User: The target is NinB protein, and the binder is a nanobody, numbered sequentially.

Target sequence: MEATIIKKDGKATMDKDFNFMLSLLRNGEYTLTIKRKTKPRTLDQNALMWMWFRCVGGALREFTGEAYWSTKEGVETIHDLYCKKFLTKMVITPKGERTELARGTKGLSTMEMSHFLDAVKTDIMTEYGIQLPLPTDQYYSAFAAEYETKY

Starting nanobody: QVQLQESGGGLVQAGGSLRLSCTVSGRTFVRFSMGWFRQAAGKGREFVAAMRSSDGSTYHTDSVKGRFTISKDSAKNTMYLQMNSLKPEDTAVYYCAHIFLLSPNVDDQVAVNWGQGTQVTVSS

In silico complex, binder last:
Amino acid sequence: MEATIIKKDGKATMDKDFNFMLSLLRNGEYTLTIKRKTKPRTLDQNALMWMWFRCVGGALREFTGEAYWSTKEGVETIHDLYCKKFLTKMVITPKGERTELARGTKGLSTMEMSHFLDAVKTDIMTEYGIQLPLPTDQYYSAFAAEYETKY
Amino acid sequence: QVQLQESGGGLVQAGGSLRLSCTVSGRTFVRFSMGWFRQAAGKGREFVAAMRSSDGSTYHTDSVKGRFTISKDSAKNTMYLQMNSLKPEDTAVYYCAHIFLLSPNVDDQVAVNWGQGTQVTVSS
């Protein structure tokens, strides 16, 4: 649960009633964390992509026992495999022959990257059952930080 | 981590049949497709057949299609490869494996976890 505190001229107010928030808790011990609020940033599609591939790398490492999958090289391999799967481009040679080239993600427009991320998310979740941190999740920043630290 | 153990290999005459088994041990919440690869003496490992974990669809390399059948028994955590109409060129060490990013293109399969292998020898 979260609330916004505004402190101005030595006075603090909250956007929610603190005693009501406490009434919702089960008996137990809790950590209260107060952080300076920063403005939300726009979605960084590249950072999200690499976080998801690290999640896959962690799952592969846990499954296989091979640390390679959680290394930078292993995560880059996962990236390249998904580019091969979802970013194949048809190219016509000077002789008019059709051939396929795998694209990287570096030159994608925002719309192209959004489509790629959707395809990747669907594949990871439906084929492997791996849960991914989504930008719309209530605790997204905590999930993202956990994955960064763990993997 | 998850471990794989093959069994059922052996010597058989051409035209004969064998059934290989791959037993899965260990637990995980993550699902990967499973399949069979083989390695003939002096050659690299090649894809034989696979079953997609999400829907059970099967894929076979062209040289075994119609002769080999992949199946599984979930109660026993075992995958099978039924090999019929065996030919001398089917002689190899057969491996079961987990597959990441299962592909219809047999040259693009990415195996991430392997068994120890079982020898299949087909005499002429």

Expert: All structures and binding effects here are model predictions, not experimental findings.

User: Does D108K, in CDR3, leave the binder's affinity intact?

Expert: No, predicted affinity drops. D108 forms a salt bridge with target K84, while lysine pairs with target E100 instead, apparently a poorer exchange. Binder T28 also loses target F63. The starting sequence remains the working design.

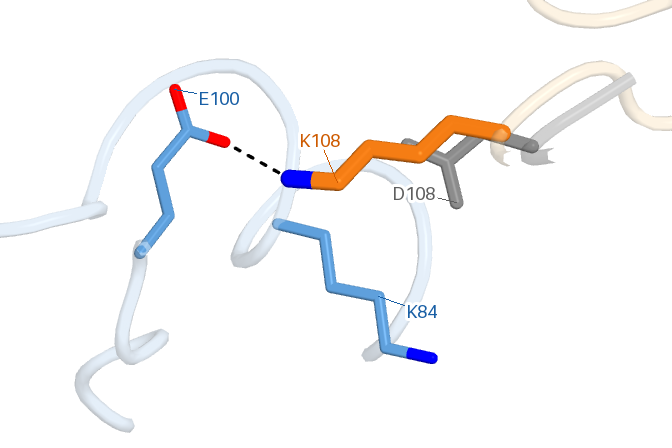
D108K near target K84 and E100, with the old side chain gray, the new one orange and target residues blue. Throughout, dashed lines are the polar contacts of just the one model drawn; the description keeps to bonds found in a majority of the models.

User: How does S33P, in CDR1, look for binding?

Expert: Promising: predicted binding improves, and S33P is kept. Serine has no stable contact, whereas proline rests against target Y128 and may also stiffen the loop. Binder Q1 gains a backbone hydrogen bond with target E62.

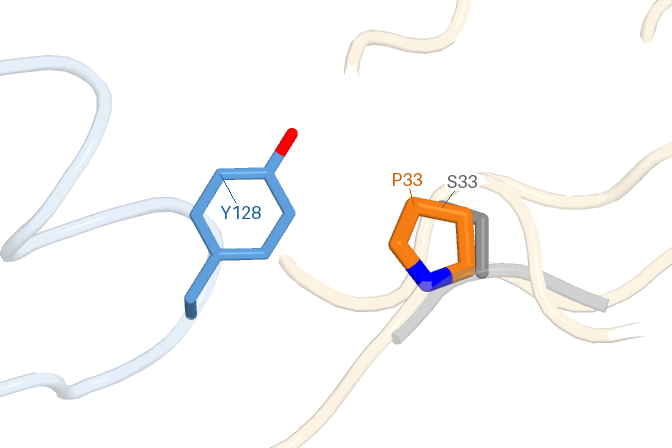
S33P with target Y128.

User: What is the expected binding outcome of F100I+V112F, both in CDR3?

Expert: Probably greatly diminished binding, with no reliable placement on the target. F100 had nestled among target V56, L60, I78, L81, Y82 and Y128, and V112 against L60, T64 and W69. Isoleucine may underfill one site, or phenylalanine crowd the other. Both are dropped.

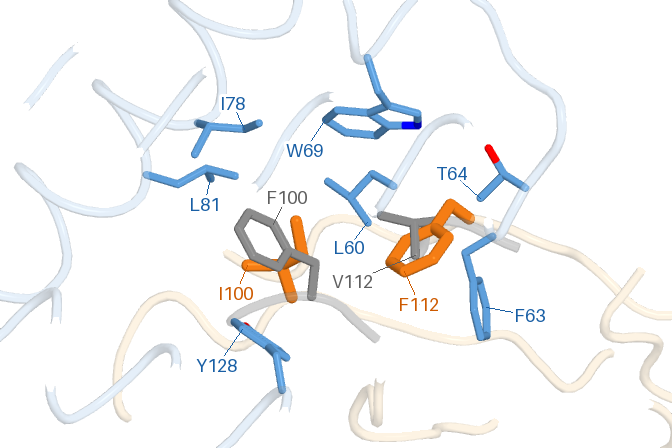
F100I+V112F with target L60, W69, L81 and Y128.

User: Does P33V leave affinity intact?

Expert: No, computed affinity falls, so proline stays. Valine only grazes target E127 and Y128, and binder Q1 loses its bond to target E62. This suggests proline's shape matters more than hydrophobicity alone.

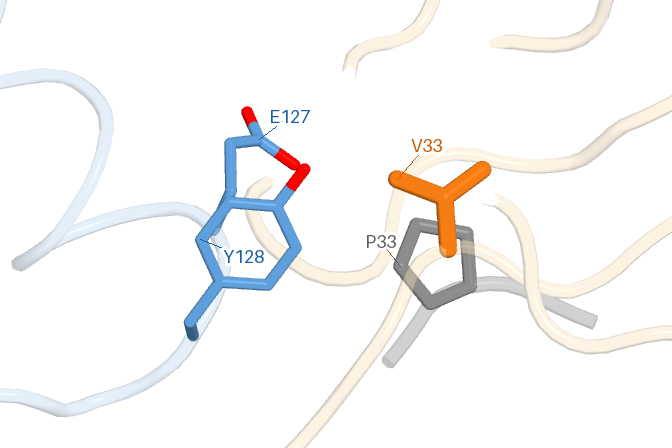
P33V with target E127 and Y128.

User: How does P33S+L101G look?

Expert: Very poor; predicted binding deteriorates sharply, and neither is kept. Serine gives up proline's contact with target Y128. In CDR3, glycine retains L101's backbone hydrogen bond to Y128 but has no side chain to cover target L81 and Y82, which probably compounds the loss.

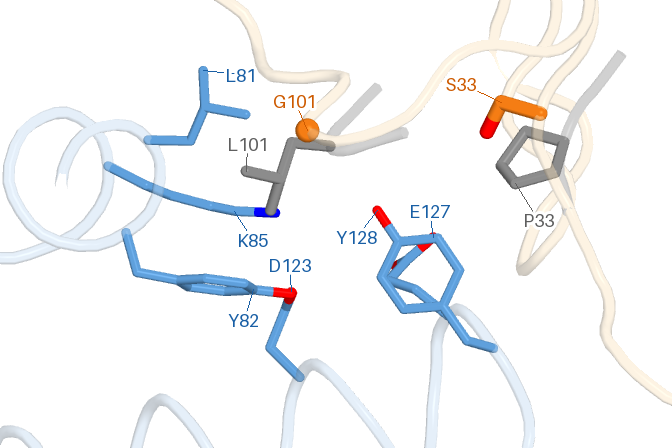
P33S+L101G with target L81, Y82 and Y128.

User: What should we expect from R52K+S54R+L101D+D108I?

Expert: Probably diminished binding, so the working design stands. In CDR2, K52 loses arginine's salt bridge to target E127, although R54 forms one in place of serine's hydrogen bond. D101 abandons target L81 and Y82 and puts negative charge near E127, while I108 loses the bridge to target K84. Any of these could contribute.

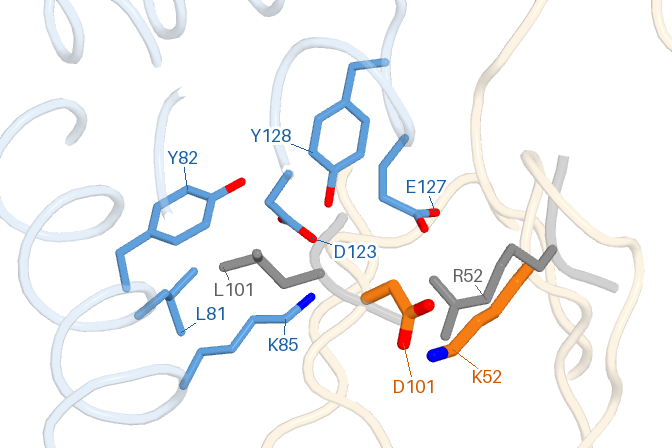
L101D and R52K with target L81, Y82, K85 and E127.

User: Does F29Q, in CDR1, preserve affinity?

Expert: Yes, predicted affinity is essentially intact. Neither side chain engages the target consistently. With no gain, the working design is unchanged.

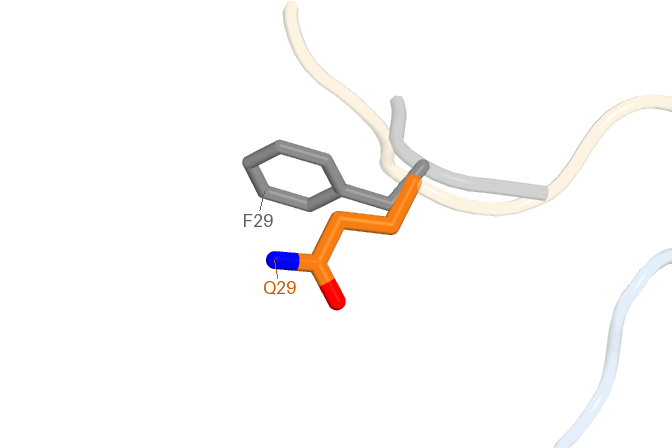
F29Q, with no target residue close enough to draw.

User: How does F29Q+R31T look?

Expert: Promising: modelled binding improves, and both are carried forward. Q29 just brushes target G129. T31 keeps the backbone hydrogen bond with target Y128, but loses arginine's packing there and its bond to the target T126 backbone. Since F29Q alone is neutral, R31T likely supplies the gain, though the contacts don't explain it.

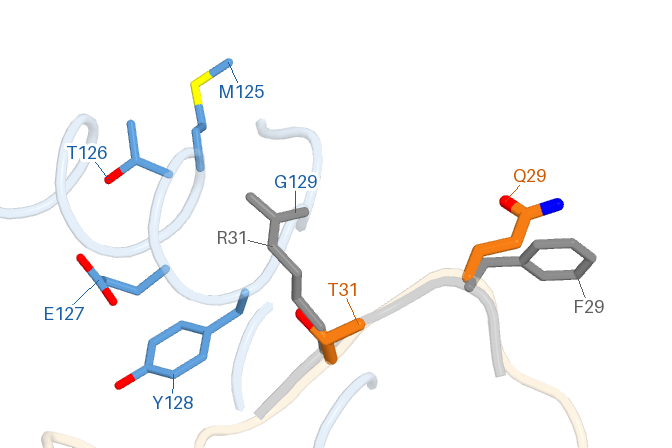
F29Q+R31T with target T126, Y128 and G129.

User: What is the expected outcome of F32W+R52K?

Expert: Probably weaker binding, so both are discarded. In CDR1, tryptophan touches target L60, F63 and Y128 as phenylalanine does, and K52 retains the bridge to target E127. However, binder V30 loses target I130, and binder T31 loses its bond with Y128. The larger ring may displace the loop, but neither mutation is isolated.

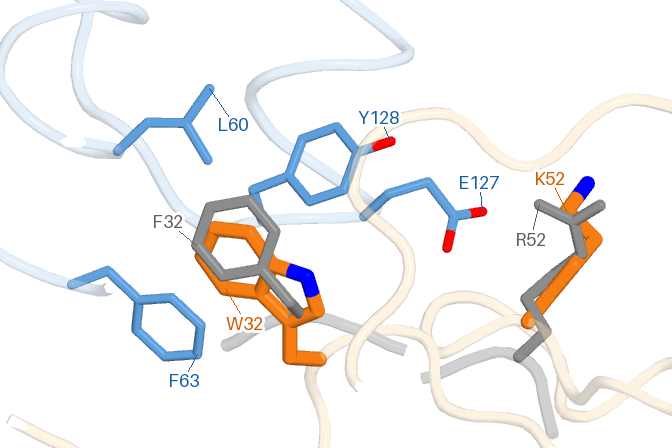
F32W+R52K with target L60, F63, E127 and Y128.

User: Does V30F+F100S leave affinity intact?

Expert: No, predicted affinity plunges, and no dependable complex emerges. V30, in CDR1, had lain against target F63 and I130, where a ring may not fit. Small, polar serine probably cannot fill F100's hydrophobic site. Neither is kept.

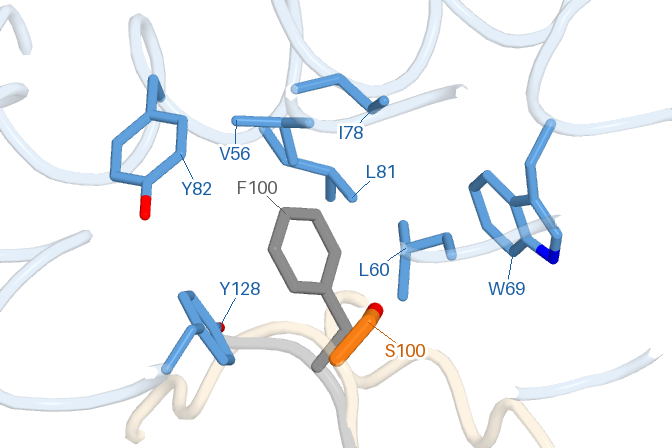
F100S with target L60, I78, L81, Y82 and Y128.

User: How does T31V look?

Expert: Unremarkable, with predicted binding about unchanged. Both residues bond to target Y128 through the backbone, so threonine's hydroxyl seems dispensable. The working design retains T31.

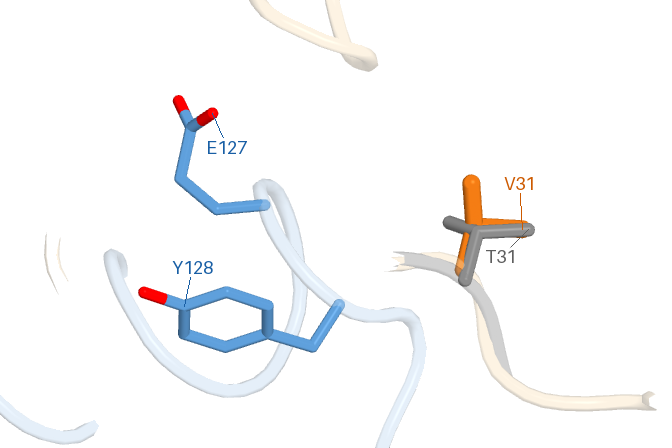
T31V with target E127 and Y128.

User: What is the expected outcome of F32I?

Expert: Probably diminished binding, so F32 stays. Isoleucine still meets target F63 and Y128 but no longer reaches L60, which binder V112 also loses. Poorer coverage of that hydrophobic residue may be the cost.

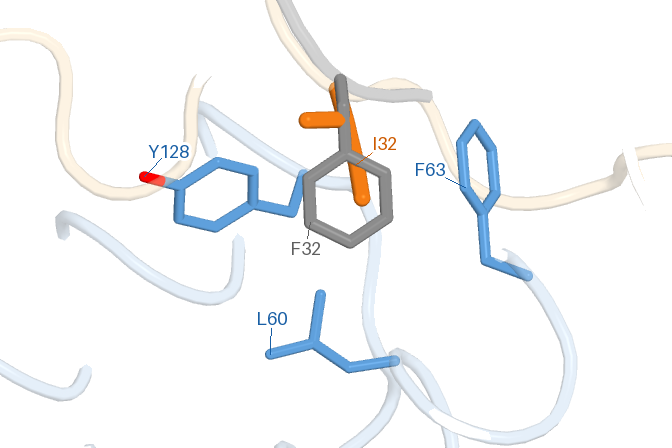
F32I with target L60, F63 and Y128.

User: Does R27S+F32I+V106P+V112L leave affinity intact?

Expert: Predicted affinity actually increases, and this becomes the working design. L112 keeps valine's contacts with target L60, T64 and W69 and adds a backbone hydrogen bond to W69. I32 again misses L60, S27 skims target F63 where arginine had no steady partner, and binder position 106 still makes no lasting contact.

The nanobody also shifts: its V2 replaces Q1 against target T64 and G65, its S53 bonds to the target E127 backbone, and its F100 now lies against target L81, Y82 and K85. The longer leucine may offset F32I, but no single mutation can be credited.

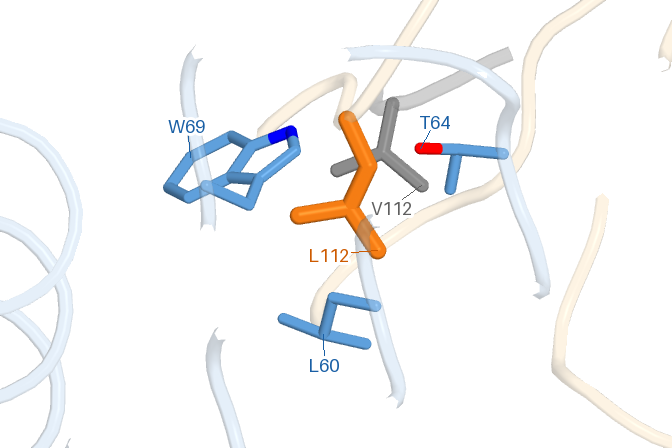
V112L with target L60, T64 and W69.

User: How does S27W+P33K+I99L+L101R look?

Expert: Very poor; predicted binding collapses, leaving no trustworthy pose, and none is kept. S27 had been peripheral, but P33 touched target Y128, I99 bonded to it through the backbone, and L101 did so to both Y128 and K85. Losing proline or bringing arginine near positive K85 could hurt, though the cause is unresolved.

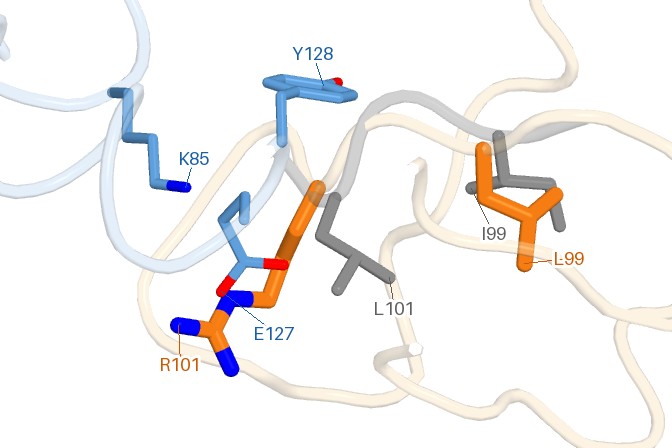
L101R and I99L with target K85, E127 and Y128.

User: What should we expect from F100K+L101Y?

Expert: Probably far weaker binding, without a convincing docking position, so both are dropped. Lysine would put positive charge where F100 meets target L81, Y82 and K85. Tyrosine's bulk might disturb L101's backbone bonds to target K85 and Y128.

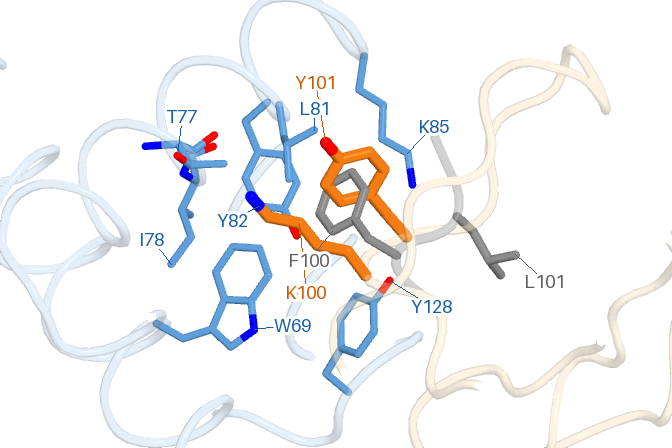
F100K+L101Y laid onto the earlier design's pose, with target L81, Y82, K85 and Y128.

User: Does Q29T+P33S+Q109V+L112V preserve affinity?

Expert: No, computed affinity drops steeply and the binder moves, so the working design stands. T29 loses glutamine's contact with target F63, and S33 loses proline's with Y128. V112 still touches target W69 but gives up L60, T64 and the backbone bond. Binder position 109 has no stable contact either way. Weakening CDR1 and CDR3 together plausibly explains the drop.

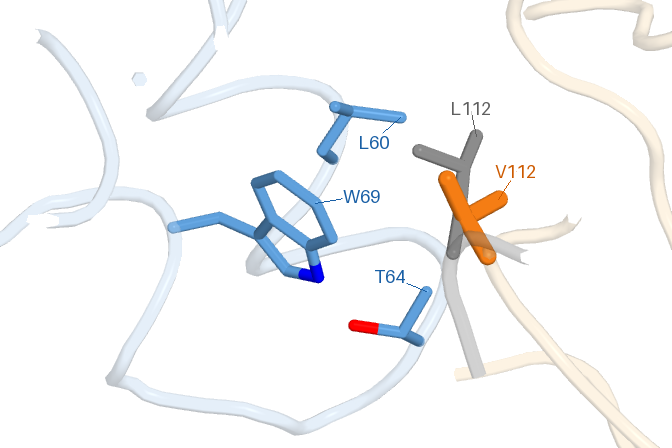
L112V with target L60, T64 and W69.

User: How does F100T+L101F+A111G+L112V look?

Expert: Very poor; modelled binding deteriorates badly, with no credible pose, and none is kept. Threonine removes F100's ring from target L81 and Y82, phenylalanine adds bulk where L101 bonds to target K85 and Y128, and valine shortens L112's reach. Glycine may loosen CDR3 where A111 grazed target W69. Their separate effects are unknown.

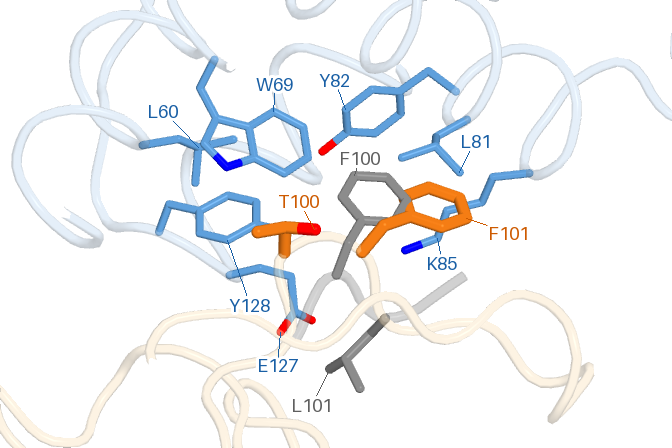
L101F and F100T with target L81, Y82, K85 and Y128.

User: Which design is best overall, and what does this target want?

Expert: The best carries R27S+F29Q+R31T+F32I+S33P+V106P+V112L. It has a confidently modelled interface and is predicted to bind far better than the start.

Final sequence: QVQLQESGGGLVQAGGSLRLSCTVSGSTQVTIPMGWFRQAAGKGREFVAAMRSSDGSTYHTDSVKGRFTISKDSAKNTMYLQMNSLKPEDTAVYYCAHIFLLSPNPDDQVALNWGQGTQVTVSS

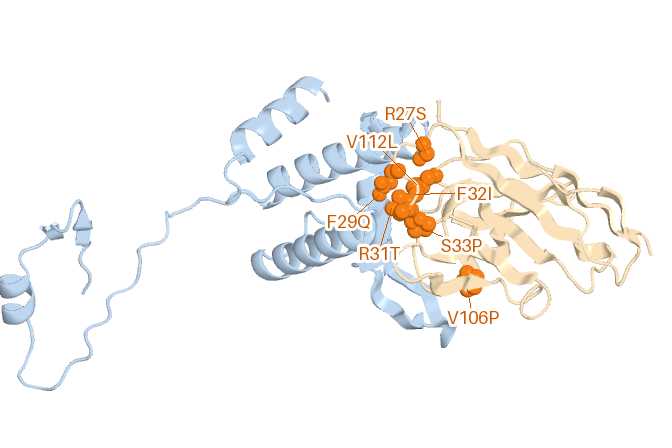
The final complex, with the target pale blue, the binder pale orange and side chains that differ from the start as orange spheres.

The predictions favor hydrophobic coverage of the target's helices. In CDR3, that means F100 against target L81, Y82 and K85, and L112 against L60, T64 and W69, with binder I99 and L101 supplying backbone hydrogen bonds to target Y128. In CDR1, they favor proline at 33 against Y128 and a hydrophobic residue at 32 against F63 and Y128, with isoleucine succeeding only alongside other mutations. Threonine or valine suits binder position 31. In CDR2, R52 and S54 provide a positive charge and a hydrogen bond for target E127.

They disfavor serine or valine at binder position 33, and lysine at 108. Replacing F100 is best avoided, since every such design loses a reliable pose, and changes to L101 or R52 also appear only in poorer designs, although none of these three positions is tested alone.